Scientist: The binder covers a patch of strands, helices and loops on 7,8-dihydroneopterin aldolase from an unclassified Bacteroidota.

The target sequence, possibly a single domain, is: MGLIEIEDIEVFAYHGCTESEKIIGGNFIVDISYKYNSAKAEENDDITLAVNYQDITNIAREEMRQTSNLIEHVCKRIFDKIKLKYNKNISYLKVTISKKNPPVGGFVKNVKFTKEENI

The 68-residue starting minibinder is: QSLKQRMYDALVEAYRENGGRFSEKALIKIYKEFKKEYGDEEAEDMGQYLYRQIRRVAREEEEERRRQ

Predicted structure:
């Protein structure tokens, strides 16, 4: 089993319940980790035997462009779409959405939500 | 004085006037004022710039206080 970690997918988006978030937008980070049986890809150096992290990154970016009120909701959309496409190929999936420096309520570096499942 | 510098100066003033923090109303007012001058086509760039400067203002004002 191999682990792929896609870190720091940066997206500007309008997720949030507050007026400032909906009007001004904000900065978000998506992190994704998944496990798959990578032995054949490792041995043969063949991308067709791998679960392609570029395709998974594209799913995350596409879903982040569709506004949600809650980071839990957009996280679930990303998670479910990856799981639907790759459920026979991956054995573990973790998706984390980070909302950077929300503009109200004092100084908070990040608020994060993680969805994680053995598949 | 550039438009971005004027926006930064407005953020510093709003931060100091509100006791070392930002109010949602002040941020929206600043955004809307400067968006009119930039135009609607650049809204994403202005939003990204604004949030970057909010973090910068908070950091620099805190550092300034510690030096004094």

Colleague: The structures and binding outcomes are all predictions, with no measured affinities behind them.

Scientist: What happens with E24N in the binder's second helix and G47F in its third?

Colleague: The starting design has no reliable placement on the target, so its residues have no assignable contacts. Predicted affinity decreases. The candidate is also poorly placed, leaving the cause unclear.

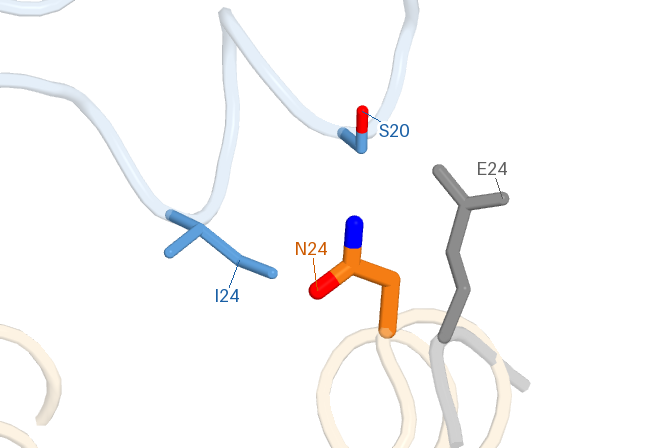
E24N near target S20 and I24, with the old binder laid onto the new pose; old side chains are gray, new ones orange and target residues blue. Throughout, dashed lines are the polar contacts of just the one model drawn; a bond that most other predictions lack is treated as absent in the text.

Scientist: And Q48Y, in the third helix?

Colleague: Again the old contacts are unknown. Predicted affinity is about the same. The tyrosine rests against target F12 and makes a backbone hydrogen bond with target Y14, but the starting sequence remains the working design.

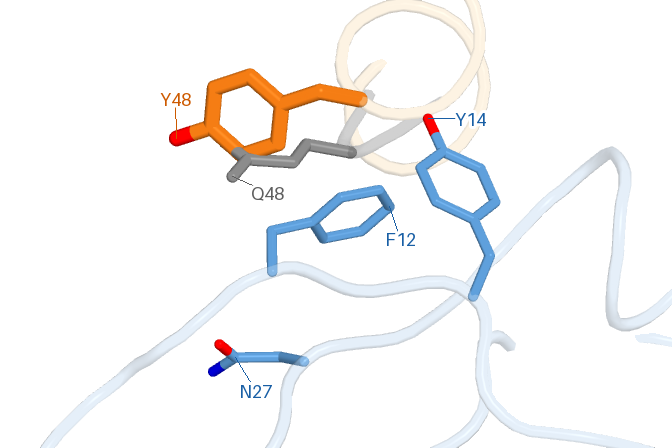
Q48Y with target F12, Y14 and N27.

Scientist: Suppose two glutamates change, E24Q and E44I?

Colleague: Neither has known partners. Predicted affinity hardly moves, so neither change stays. Binder Q24 hydrogen-bonds to target S20 and the G105 backbone and lies against V104 and F107, while binder I44 finds no lasting contact.

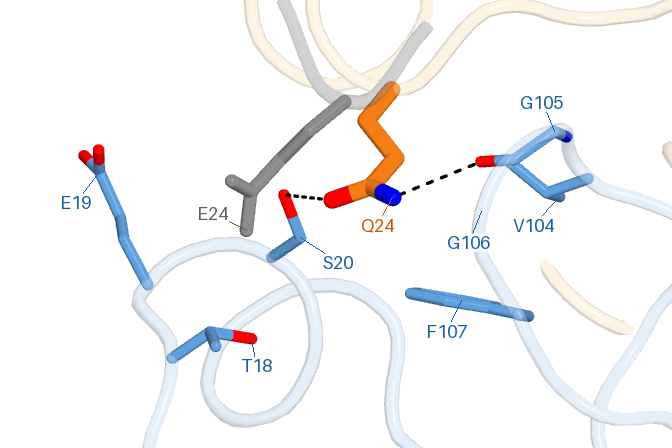
E24Q with target residues including S20, V104, G105 and F107.

Scientist: What about G47A, L50K and Y51F?

Colleague: All lie in the third helix, with no contacts established. The candidate is predicted to bind more weakly. Its placement is uncertain, and no single change can be blamed.

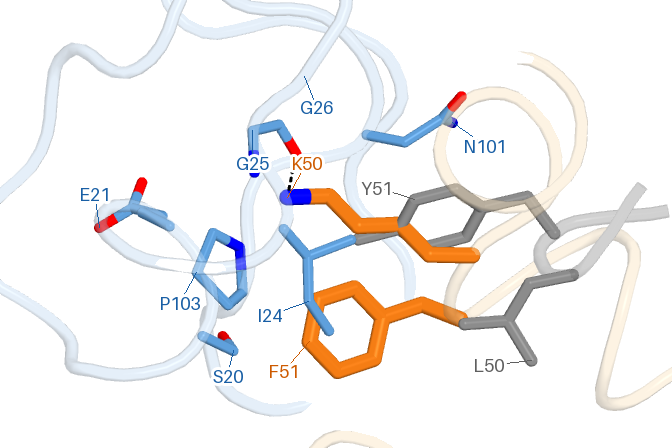
Y51F and L50K near target I24, G25 and P103, with the old binder laid onto the new pose.

Scientist: And Y51F with I28V and R56E?

Colleague: These span the second and third helices, their old partners likewise unknown. Predicted binding is essentially unchanged, with no dependable pose to interpret. The starting sequence stays.

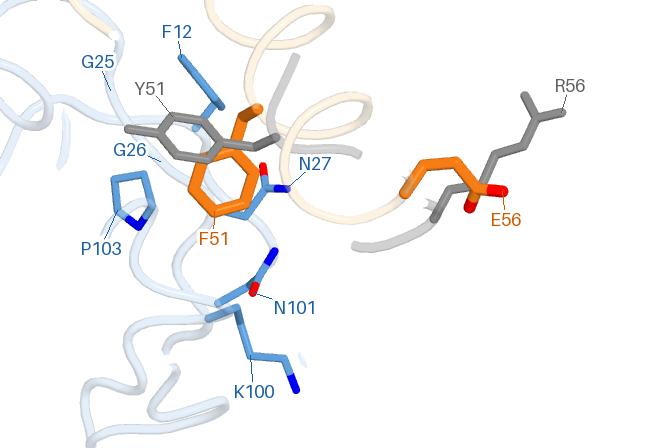
Y51F and R56E with target residues including F12, N27 and K100.

Scientist: How does E24Q fare alongside G47I and Q48V?

Colleague: From the same unplaced start, predicted affinity decreases, and the pose remains unresolved. Isoleucine and valine branch close to the backbone and can strain a helix, but that is only a possible cause.

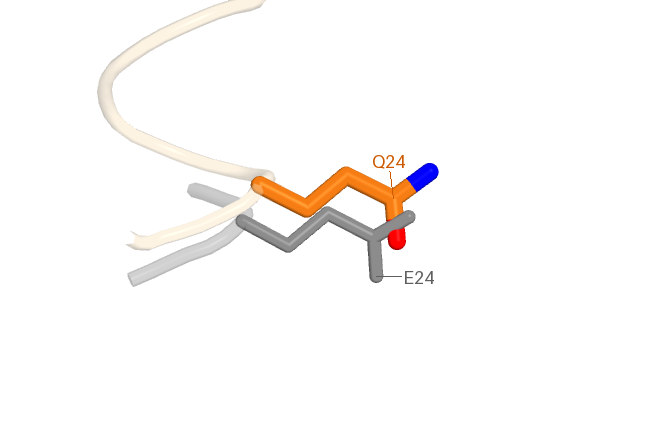
E24Q, with the old binder laid onto the new pose and no target residue close enough to draw.

Scientist: What if E24R, L27E and Y51E come together?

Colleague: They reverse one charge and add two, at positions with no known contacts. This candidate is predicted to bind more weakly. With no trustworthy pose, the effects can't be separated.

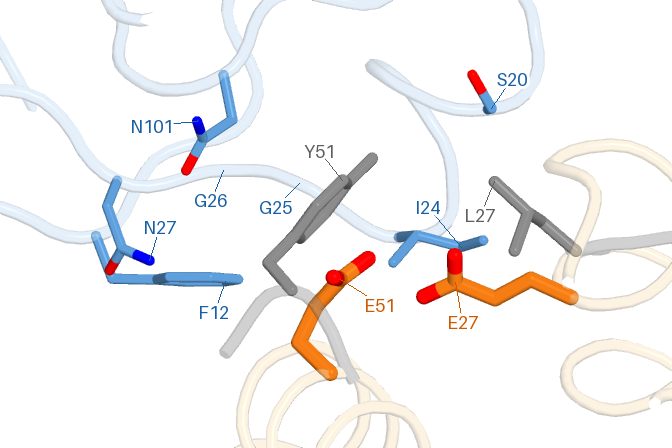
Y51E and L27E with target residues including F12, S20 and I24.

Scientist: What does Q53L do?

Colleague: This third-helix glutamine has no assigned partner. Predicted affinity increases, making the candidate the working design. The leucine has no persistent target contact, so contacts don't explain the gain. Leucine favors helices and might steady the binder's fold.

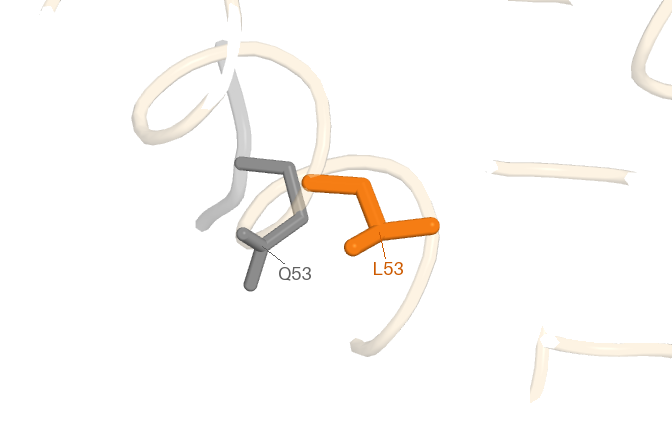
Q53L, with no target residue close enough to draw.

Scientist: With that in place, what about G47W?

Colleague: Binder G47 now grazes target F12 and I24. With tryptophan, predicted affinity decreases and the pose becomes unreliable. The helix probably passes too close to the target for so large a side chain.

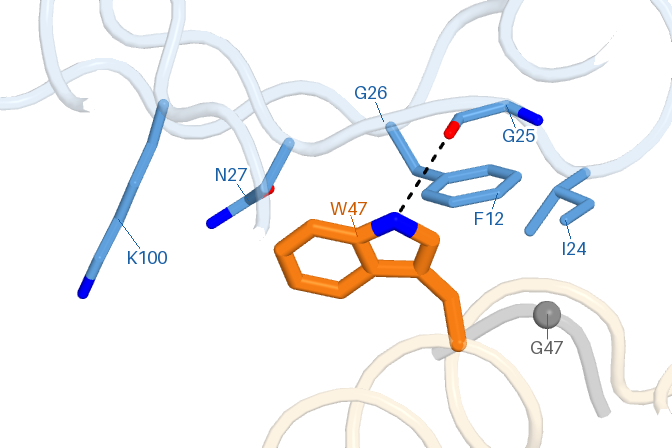
G47W with target residues including F12, I24 and G25.

Scientist: And E24N, L27N and A43I together?

Colleague: Binder E24 hydrogen-bonds to target S20 and the backbone of E19 and S20, despite E19's nearby negative charge. Binder L27 leans on target V104, and binder A43 brushes target Y14. The candidate is predicted to bind more weakly and has no clear placement. Losing the glutamate's bonds or the leucine's nonpolar contact could each contribute.

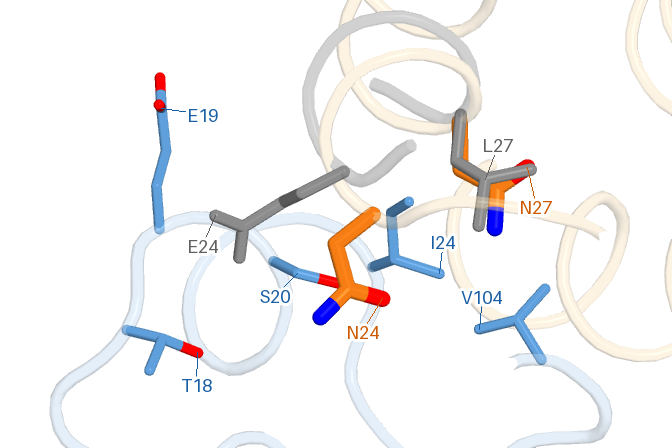
E24N and L27N with target T18, E19, S20, I24 and V104.

Scientist: What comes of K35R with Y51H?

Colleague: Binder K35, in the second helix, has no regular target contact, while binder Y51 sits against target P102. The pair is predicted to bind more tightly and joins the working design. Binder H51 keeps that proline contact and adds a hydrogen bond to the target's G25 backbone, and binder E44 gains a salt bridge to target R65. The arginine at 35 stays out of the interface. A compact ring that hydrogen-bonds plausibly suits this spot, though neither change is isolated.

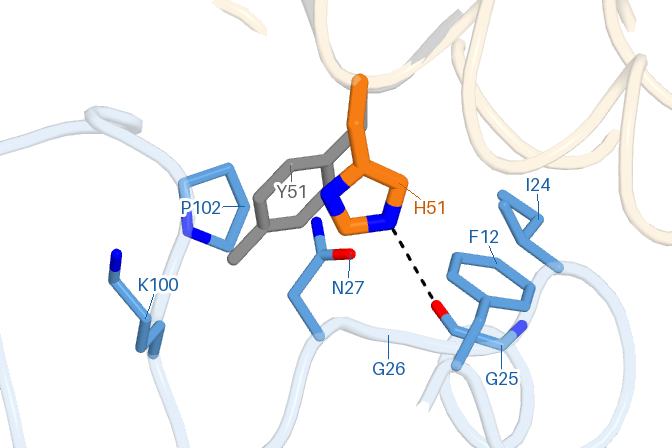
Y51H with target residues including G25, N27 and P102.

Scientist: Does L50V matter?

Colleague: Binder L50 packs against target I24. Predicted affinity stays about level, and leucine is retained. Valine reaches the same isoleucine, suggesting that either nonpolar side chain serves.

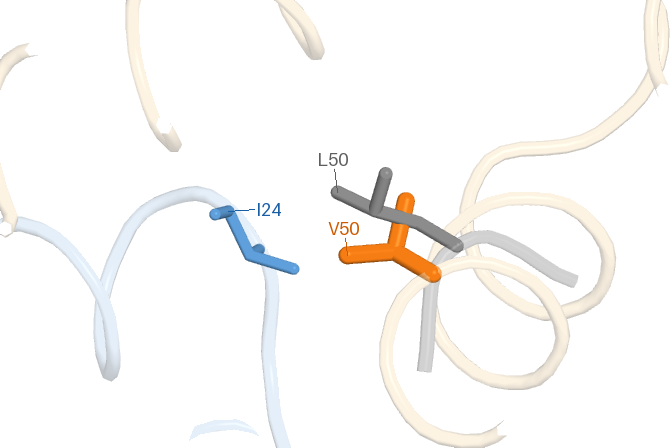
L50V with target I24.

Scientist: What about G47Y?

Colleague: The glycine still only skims target F12 and I24. Predicted affinity decreases. Yet the tyrosine contacts target F12, I24 through N27, and P103, and hydrogen-bonds to the N101 backbone. Elsewhere some contacts form, but binder E24 loses its bond to target T18, binder E44 its salt bridge, and binder Q48 its packing on target F12. The ring seems to displace the binder, so a side chain rich in contacts can still be costly.

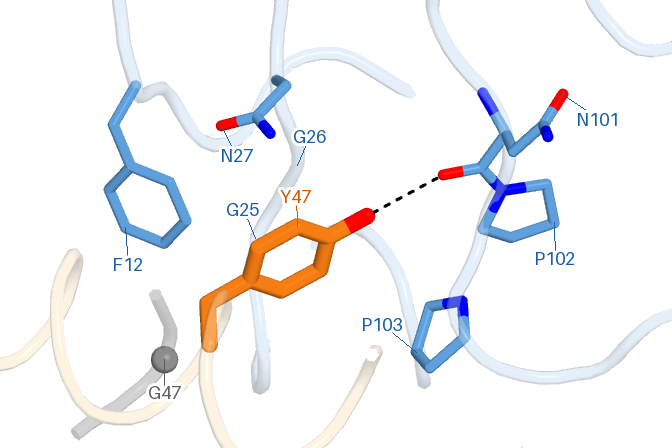
G47Y with target residues including F12, N27, N101 and P103.

Scientist: And E44Q?

Colleague: Binder E44 lies against target F12 and pairs with target R65. There is little difference in predicted affinity, so glutamate stays. Glutamine keeps the packing without the salt bridge, which suggests the charge pair adds little.

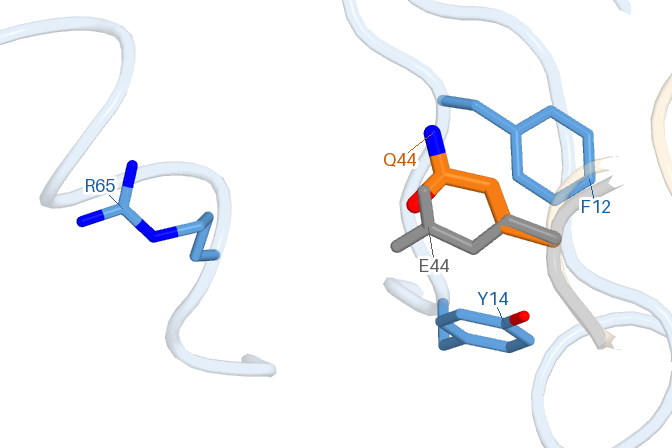
E44Q with target F12, Y14 and R65.

Scientist: How do F22G, E24K and A58D fare?

Colleague: Binder F22, in a loop, lightly touches target V104, and binder A58 just reaches target P103. Binder E24 hydrogen-bonds to target T18 and S20. Predicted affinity decreases sharply, and no reliable pose remains. Lysine cannot accept those hydrogen bonds, glycine removes a ring, and aspartate puts charge beside a proline. Any of these could contribute.

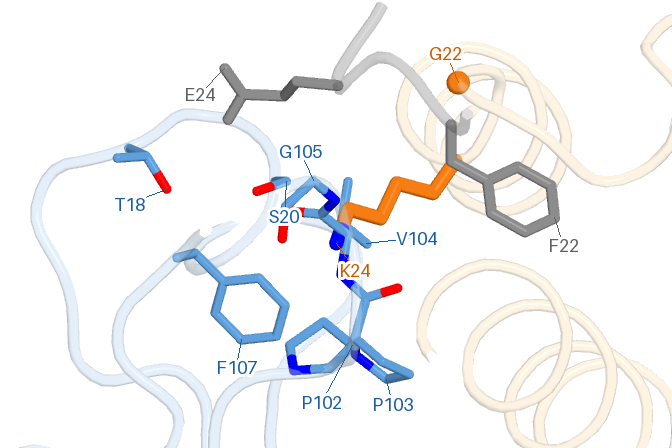
E24K and F22G near target T18, S20 and V104, with the variant laid onto the earlier design's pose.

Scientist: What happens with L27F?

Colleague: Binder L27 makes only glancing contact with target I24 and V104. The candidate is predicted to bind more tightly and becomes the working design. Phenylalanine packs against both, and binder A58 settles onto target P103. The larger ring probably fills a nonpolar gap that leucine leaves partly open.

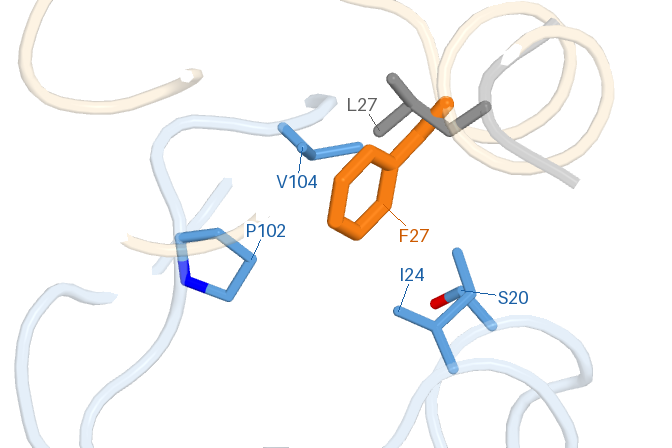
L27F with target S20, I24, P102 and V104.

Scientist: And R55V, in the third helix?

Colleague: Binder R55 hydrogen-bonds to the backbone of target K100 and N101. With valine, predicted affinity decreases steeply. It touches target P103 but cannot make those bonds. Arginine's reach and hydrogen-bond donors apparently anchor the helix to the target's backbone carbonyls.

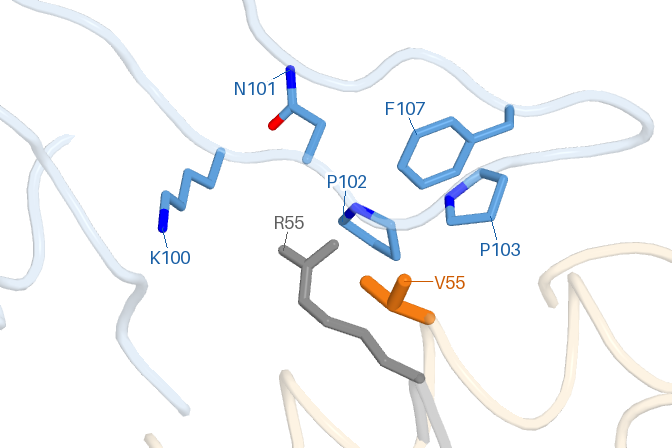
R55V with target K100, N101, P102, P103 and F107.

Scientist: What about S23E, K32A and E41D?

Colleague: Binder S23, in a loop, brushes target V104 and G105. Binder K32, in the second helix, forms a salt bridge with target E19, and binder E41, in another loop, has no stable contact. Predicted affinity increases, and all three are carried forward. Binder E23 only grazes target V104, while binder A32 and D41 make no lasting contact. Elsewhere, binder E24 gains packing on target F107, and binder E44 on target Y14. A subtle reseating may outweigh the lost salt bridge, but no one change can take the credit.

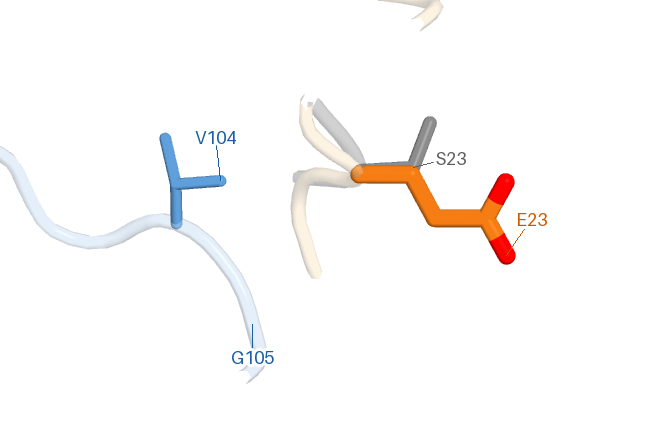
S23E with target V104 and G105.

Scientist: Which design is best overall?

Colleague: That one, combining S23E, L27F, K32A, K35R, E41D, Y51H and Q53L. It is predicted to bind far more tightly than the start, with a confidently modelled interface.

Its sequence is: QSLKQRMYDALVEAYRENGGRFEEKAFIKIYAEFRKEYGDDEAEDMGQYLHRLIRRVAREEEEERRRQ

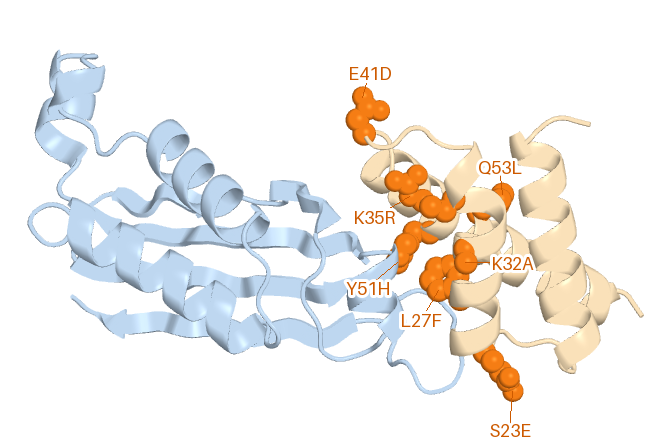
The final complex, with the target pale blue, the binder pale orange and side chains that differ from the start as orange spheres.

Scientist: So what does this target want from a binder?

Colleague: The predictions favor nonpolar packing held in place by hydrogen bonds, many to the target's backbone. The clearest single changes point to a large nonpolar ring at binder position 27, against target I24 and V104, and arginine at binder 55, reaching the backbone of target K100 and N101.

With less direct support, they favor histidine at binder 51, bonding to target G25 and N27 while packing on F12 and P102, and glutamate at binder 24, bonding to target T18, E19 and S20. Around these, binder F22 covers target V104, binder I28 and Y31 cover the target helix from E19 to I24, binder E44 and Q48 cover target F12, and binder I54 and A58 meet target P103. Leucine is preferred to glutamine at binder 53, even without a steady contact.

The salt bridges to target R65 and E19 look dispensable. The things to avoid are bulk in place of binder G47, a short nonpolar residue at binder 55, and, more tentatively, polar residues at binder 27 or positive charge at binder 24.